User: What surface does this minibinder cover on its target, the Holliday junction resolvase from Beggiatoa?

Target: MQRISQKIIGVPYGKTKDEIGQLLLRNWQNAIVEQTKNLPKIKGVCVLKLNFLLPADKFPARFPYGPDLEGLIGRVMDSLNSTIFSEVAGGHSCIMSLSVKKTKVPSDKEAGVWLEILTLDS

Starting binder: GFFFNYFLSDAFLKKAAKLLKKLKKKTKHKSKKEKKEVMDYFYAIASGESEEAKEEALKKLEAAIKDEEGSEELVDEIIALAESLQ

Predicted structure:
Amino acid sequence: MQRISQKIIGVPYGKTKDEIGQLLLRNWQNAIVEQTKNLPKIKGVCVLKLNFLLPADKFPARFPYGPDLEGLIGRVMDSLNSTIFSEVAGGHSCIMSLSVKKTKVPSDKEAGVWLEILTLDS
Amino acid sequence: GFFFNYFLSDAFLKKAAKLLKKLKKKTKHKSKKEKKEVMDYFYAIASGESEEAKEEALKKLEAAIKDEEGSEELVDEIIALAESLQ
Repeated sequence: MQRISQKIIGVPYGKTKDEIGQLLLRNWQNAIVEQTKNLPKIKGVCVLKLNFLLPADKFPARFPYGPDLEGLIGRVMDSLNSTIFSEVAGGHSCIMSLSVKKTKVPSDKEAGVWLEILTLDS
Repeated sequence: GFFFNYFLSDAFLKKAAKLLKKLKKKTKHKSKKEKKEVMDYFYAIASGESEEAKEEALKKLEAAIKDEEGSEELVDEIIALAESLQ
């Protein structure tokens, strides 16, 4: 059993329709790749925990509370499939259990996602 | 080595929005497929893509608008925007 724990720095983005939002999303996905490209590759079944650290000034205090978790997860997985999941068939399909939450942080300086991976096959 | 910029400043985004508007005007007569391709080239140039990907996208973007008035000036502005990330 191996444990990987990493904070990925940057402002998380989910799905977006506007063109500046697409640029921001692309920048976030590239930041994920850059910060995870040298992490150990996952070889088999794993448990994944994600904690999205979202800046308060980009996410209002009342409904809607910023981007949906489904969009945030999808964009992170798109990037991780090219790095830590690049050597397992089916990519992130090797995740048997996924825990995800959103946490509000004071500013962009604290923004990111905490990634924790527990491998079950090693 | 090259610094990766994890945060895009408000100043950068304002410049990017201005250039994107100009680019949309120079491509308004193109098909929907061609417009999307040109927008994807812009996103590759203005994001944290590799230098190889940026150079390839820049060549394709320049070719796509070369016959439009002011295209050389717009390409120079897009290059300046991309260089501001460093």

Model: It covers a mostly helical face of the target from Glu19 to Gln35, plus a patch formed by Ile9, Gly10, Val11 and Asp108. All structures and binding changes here are computed predictions, unconfirmed by measurement.

User: The binder's Ser47, in helix 2, rests against the target's Arg26. Does S47V favour binding or disfavour it?

Model: It is predicted to favour binding greatly, and is carried forward. Val47 touches the target's Leu23 as well as Arg26, and its backbone hydrogen-bonds to Asn30. The added nonpolar contact probably outweighs the losses, which include binder Glu49's salt bridge to Arg26.

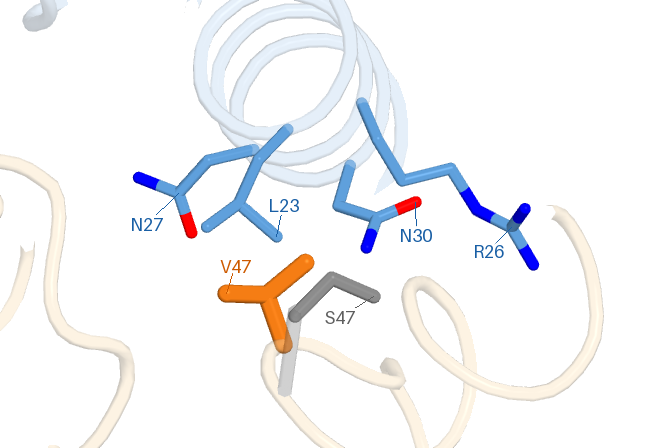
S47V, with the old side chain gray, the new one orange, and target residues Leu23, Arg26, Asn27 and Asn30 blue. These views use one predicted model apiece and draw its polar contacts as dashes; the discussion ignores those that don't recur across predictions.

User: Ala16, in binder helix 1, grazes the target's Ile20 and Leu23. Does A16M strengthen the binder's hold?

Model: No, predicted binding is far weaker than for the best design so far. No reliable placement of the binder emerges, so it is only a guess that methionine is too large here.

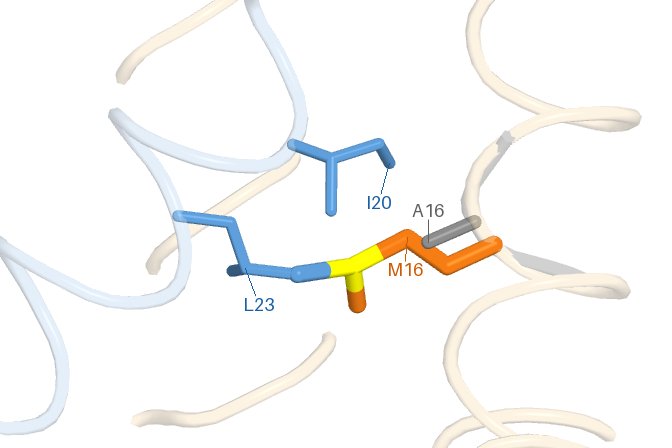
A16M beside the target's Ile20 and Leu23.

User: Neighbouring Ala17 contacts the target's Ile20. Identify the impact of A17M on binding strength.

Model: Computed binding strength decreases. Met17 still meets only Ile20, so the longer chain finds no new partner, though the contacts don't explain the loss.

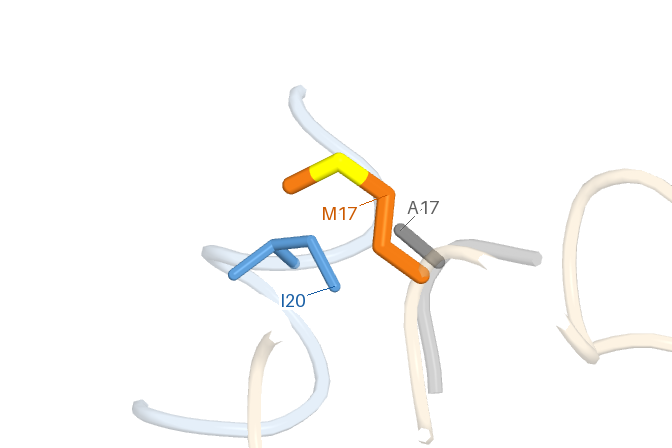
A17M beside the target's Ile20.

User: Ala44, in binder helix 2, hardly reaches the target's Arg26. Is A44H favourable or unfavourable?

Model: Unfavourable, by prediction. His44 lies against Arg26 and hydrogen-bonds to it, but an added polar contact may not repay the cost of displacing water and restraining the arginine.

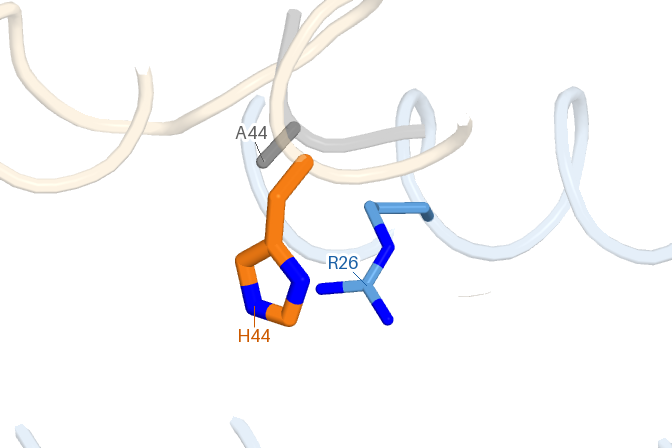
A44H with the target's Arg26.

User: Leu20, in binder helix 1, leans on the target's Glu19 and Ile20. Does L20A tighten the hold?

Model: No, modelled binding gets weaker. Ala20 keeps Glu19 but loses Ile20, and the binder's Tyr43 loses its hydrogen bond to the Glu19 backbone. Alanine seems too short to fill this space.

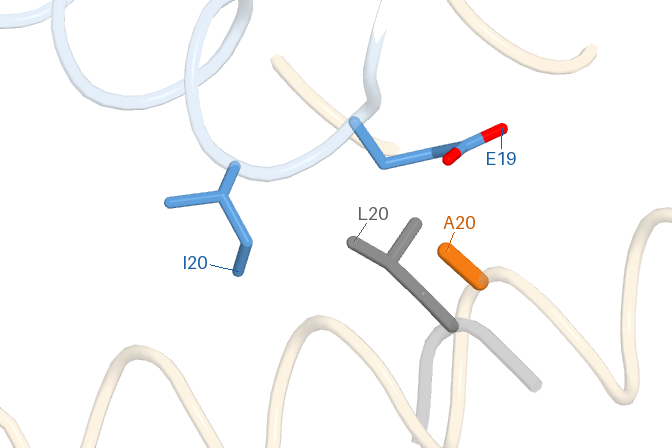
L20A with the target's Glu19 and Ile20.

User: Leu8, in the binder's opening loop, touches the target's Leu24 and Asn27. How does L8M affect binding strength?

Model: Predicted strength falls. Met8 adds the target's Leu23, but the binder's Phe4 and Asn5 lose their interactions with Asn27, and its Leu20 leaves Glu19. The longer side chain may unsettle the loop.

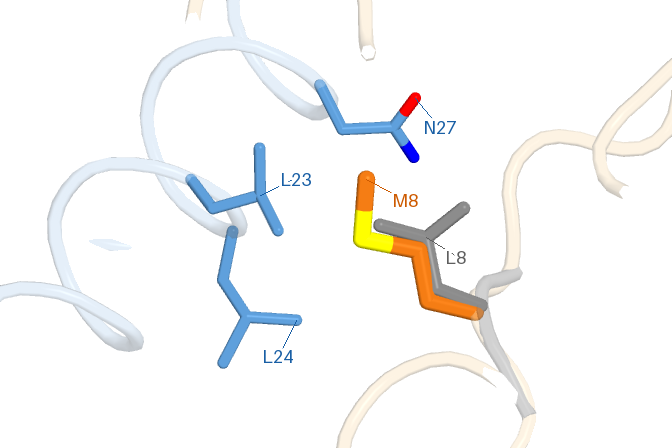
L8M among the target's Leu23, Leu24 and Asn27.

User: With Leu8 back against Leu24 and Asn27, and binder loop residue Glu49 touching the target's Asn30, does L8V/E49K favour binding or disfavour it?

Model: It strongly disfavours binding in the prediction. Val8 keeps the same partners, while Lys49 only brushes Asn30. Valine may fit less snugly, or lysine may be repelled by the target's Arg26; this design cannot separate the two.

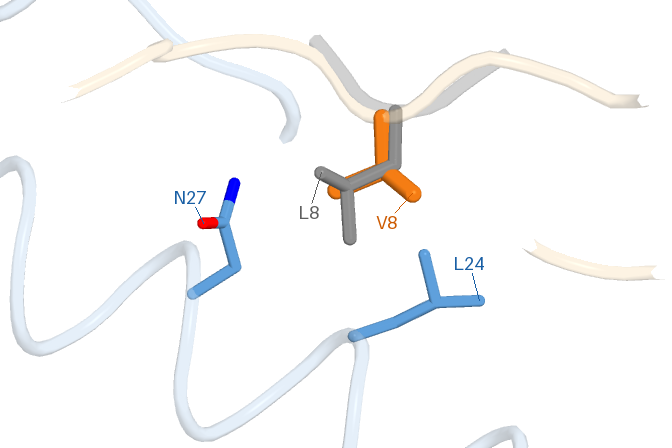
L8V with the target's Leu24 and Asn27.

User: Tyr43, in binder helix 2, hydrogen-bonds to the target's Glu19 backbone and lies across Gln22, Leu23 and Arg26. The binder's Ala16 skims Ile20 and Leu23. Does A16T/Y43E strengthen binding?

Model: No, binding is expected to get much weaker. Thr16 contacts Ile20 and Glu43 forms a salt bridge with Arg26, but the bond to Glu19 disappears, as does binder Tyr6's backbone bond to the target's Asn27. Losing the ring or crowding position 16 could each be responsible.

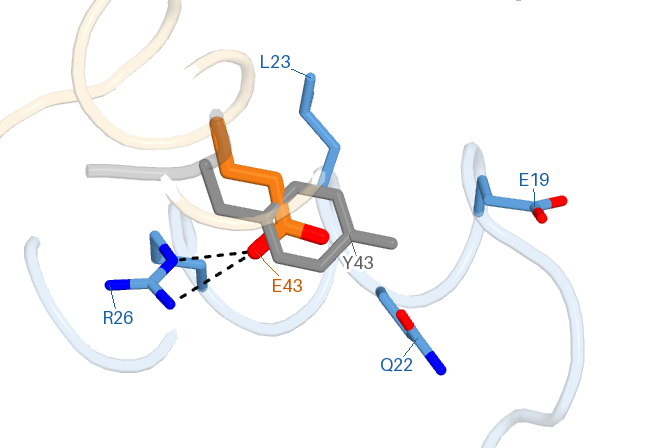
Y43E with the target's Glu19, Gln22, Leu23 and Arg26.

User: Take that same Tyr43 together with binder Ala46, which just reaches the target's Leu23 from helix 2. What is the impact of Y43F/A46G?

Model: Computed binding strength drops sharply. The binder shifts, Phe43 retains only Leu23 and Arg26, Gly46 has no lasting contact, and the opening loop loses part of its grip. Glycine may loosen the helix, though this pair alone cannot assign blame.

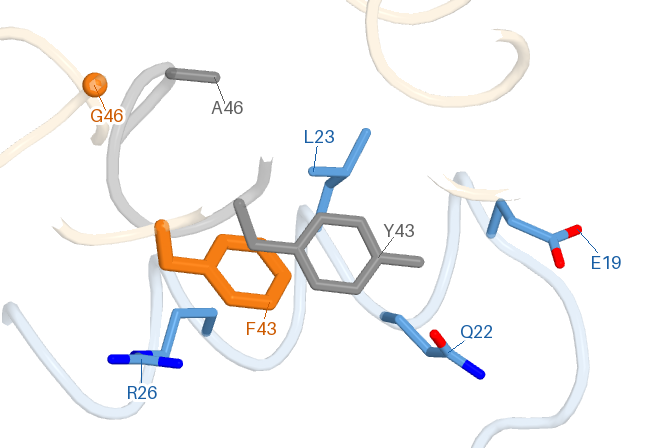
Y43F/A46G with the target's Glu19, Gln22, Leu23 and Arg26.

User: In the binder's loops, Tyr6 touches the target's Ala31 and Gln35 and bonds through its backbone to Asn27, while Gly48 grazes the target's Asn30. Does Y6L/G48N help binding or hinder it?

Model: It is predicted to hinder binding severely. Leu6 keeps the backbone bond but trades Ala31 and Gln35 for the target's Ile9. Asn48 finds no stable partner, and binder Val47 loses its bond to Asn30. The ring, glycine's backbone freedom, or both may matter.

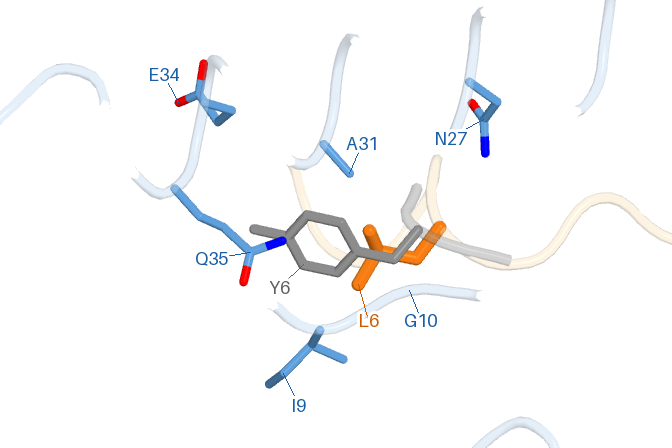
Y6L with target residues including Ile9, Asn27, Ala31 and Gln35.

User: The binder's Ala46 scarcely meets the target's Leu23, and its Glu49 rests on the target's Asn30. Does A46L/E49M strengthen the hold?

Model: Yes, modelled binding strengthens, making this the best design so far. Leu46 settles against Leu23, and Met49 stretches across the target's Asn30, Val33 and Glu34. The binder's Asp40 also gains a salt bridge to Arg26. Wider nonpolar coverage probably helps, though neither replacement can be credited alone.

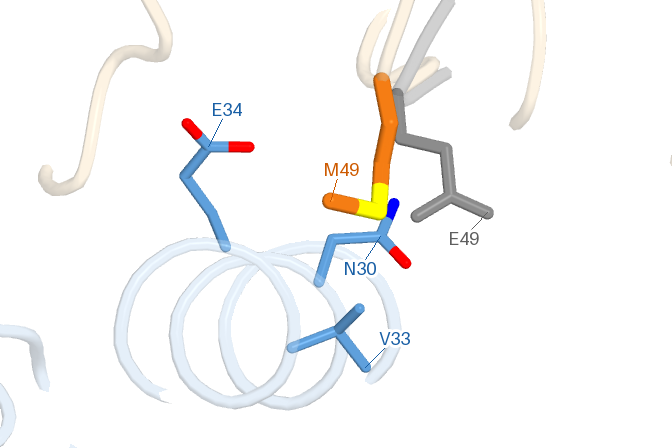
E49M with the target's Asn30, Val33 and Glu34.

User: Binder Tyr43 still bonds to the target's Glu19 and covers Gln22, Leu23 and Arg26. Identify the impact of Y43L.

Model: Predicted binding strength decreases. Leu43 reaches Gln22, Leu23 and Arg26 but lacks the hydrogen bond, and binder Lys24 sits less closely against Glu19. A branched side chain may cover this surface less well than a flat ring.

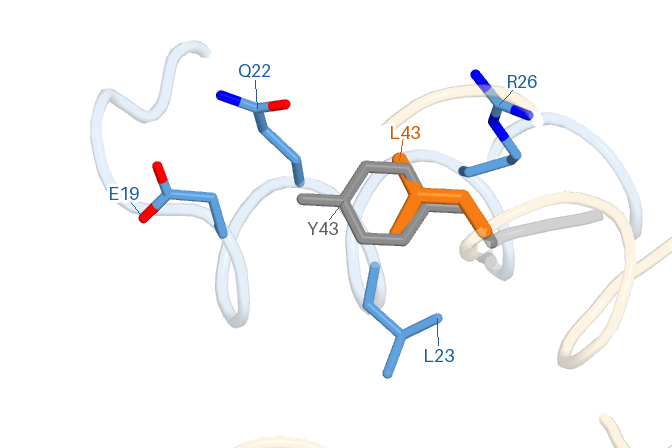
Y43L with the target's Glu19, Gln22, Leu23 and Arg26.

User: Does Y43F alone, removing the hydroxyl that bonds to the target's Glu19, favour binding or disfavour it?

Model: Neither, it seems: predicted binding is about the same, so tyrosine stays. Phe43 keeps the other partners, and binder Met39 gains contact with Glu19. The ring apparently matters more than the hydroxyl. That casts suspicion on glycine in Y43F/A46G, although the surrounding design has since changed.

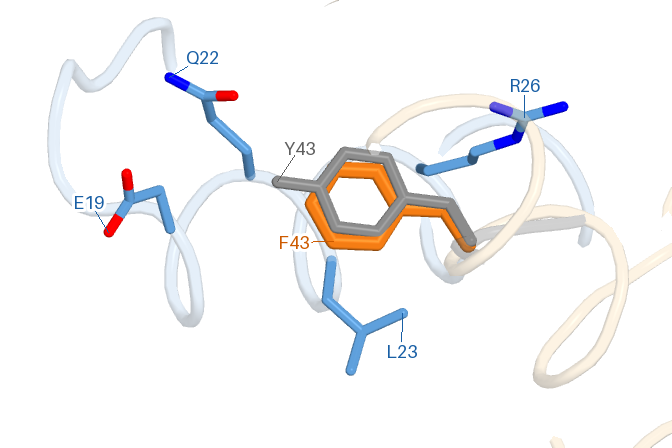
Y43F with the target's Glu19, Gln22, Leu23 and Arg26.

User: The binder's Leu20 now touches only the target's Glu19, and its Leu85, in helix 4, makes no consistent contact. Does L20M/L85N strengthen binding?

Model: Yes, computed binding strengthens, and both replacements are kept. Met20 spans the target's Glu19, Ile20 and Leu23, while Asn85 remains without a target partner. Methionine's reach is a plausible reason, consistent with the loss on shortening to alanine, but its effect is not isolated.

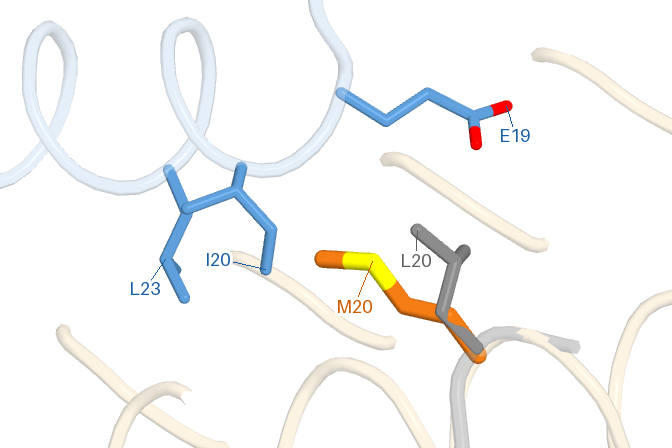
L20M with the target's Glu19, Ile20 and Leu23.

User: Lys24, in binder helix 1, forms a salt bridge with the target's Glu19, and binder Ala44 brushes the target's Arg26. What does K24N/A44E do to binding strength?

Model: It decreases greatly in the prediction. The binder sits differently, with Glu44 forming a salt bridge to Arg26 and Asn24 making no lasting contact. Lys24 may have anchored the placement, or position 44 may tolerate larger residues poorly, as histidine suggests.

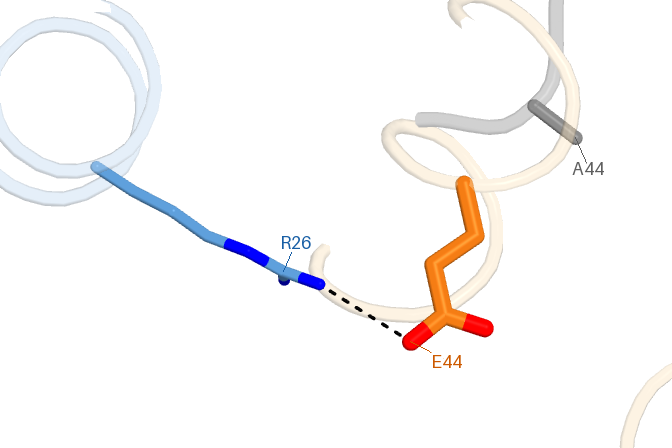
A44E with the target's Arg26, the old binder superimposed on the new pose.

User: Binder Tyr6 now touches the target's Ile9, Ala31 and Gln35, with its backbone bonded to Asn27, and binder Ala17 meets the target's Ile20. Does Y6F/A17N favour binding or disfavour it?

Model: It is predicted to disfavour binding. Both new residues keep the old partners, so the contacts offer no explanation. Polar asparagine may suit nonpolar Ile20 poorly, but the missing hydroxyl could also contribute.

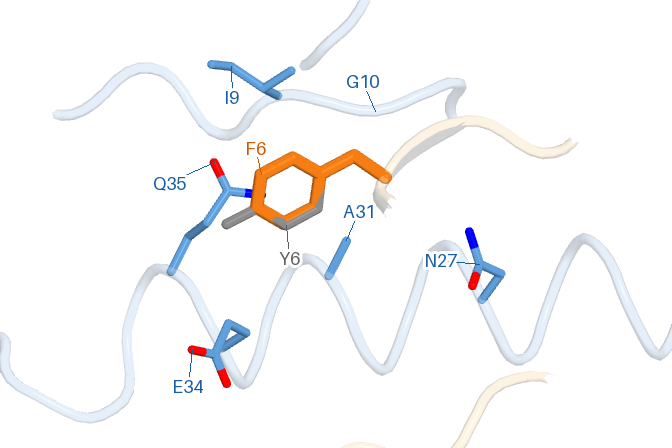
Y6F with target residues including Ile9, Asn27, Ala31 and Gln35.

User: Which design is best overall?

Model: The one carrying L20M/A46L/S47V/E49M/L85N. It is predicted to bind far better than the starting binder, with a confidently modelled interface.

Final binder: GFFFNYFLSDAFLKKAAKLMKKLKKKTKHKSKKEKKEVMDYFYAILVGMSEEAKEEALKKLEAAIKDEEGSEELVDEIIALAESNQ

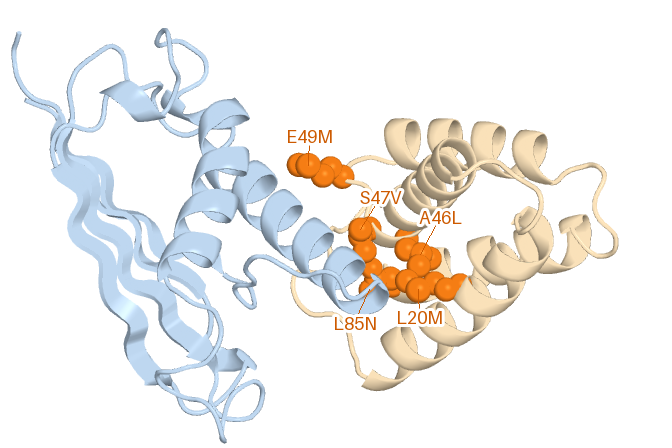
The whole final complex, with the target pale blue, the binder pale orange, and side chains that differ from the start as orange spheres.

User: What does this target want from a binder?

Model: The predictions favour nonpolar side chains fitted along its helical face. The clearest case is valine at binder position 47, against the target's Leu23, Arg26 and Asn27. Paired replacements also support the binder's Met20 and Leu46 around Leu23, and its Met49 over the target's Asn30, Val33 and Glu34. Binder position 43 does best with an aromatic ring, either tyrosine or phenylalanine.

They also favour preserving the binder's loop from Phe4 to Leu8, with its backbone bonds to the target's Asn27 and its rings against Ile9, Val11 and Ala31. Binder Lys24 is probably worth keeping opposite the target's Glu19, as are the small alanines at binder positions 16, 17 and 44.

The predictions argue against shrinking binder position 20, replacing Leu8 and, less certainly, putting glycine at 46. They also give no support to adding polar partners for the target's Arg26 at binder positions 43 or 44: each such design gains a hydrogen bond or salt bridge yet is predicted to bind more weakly.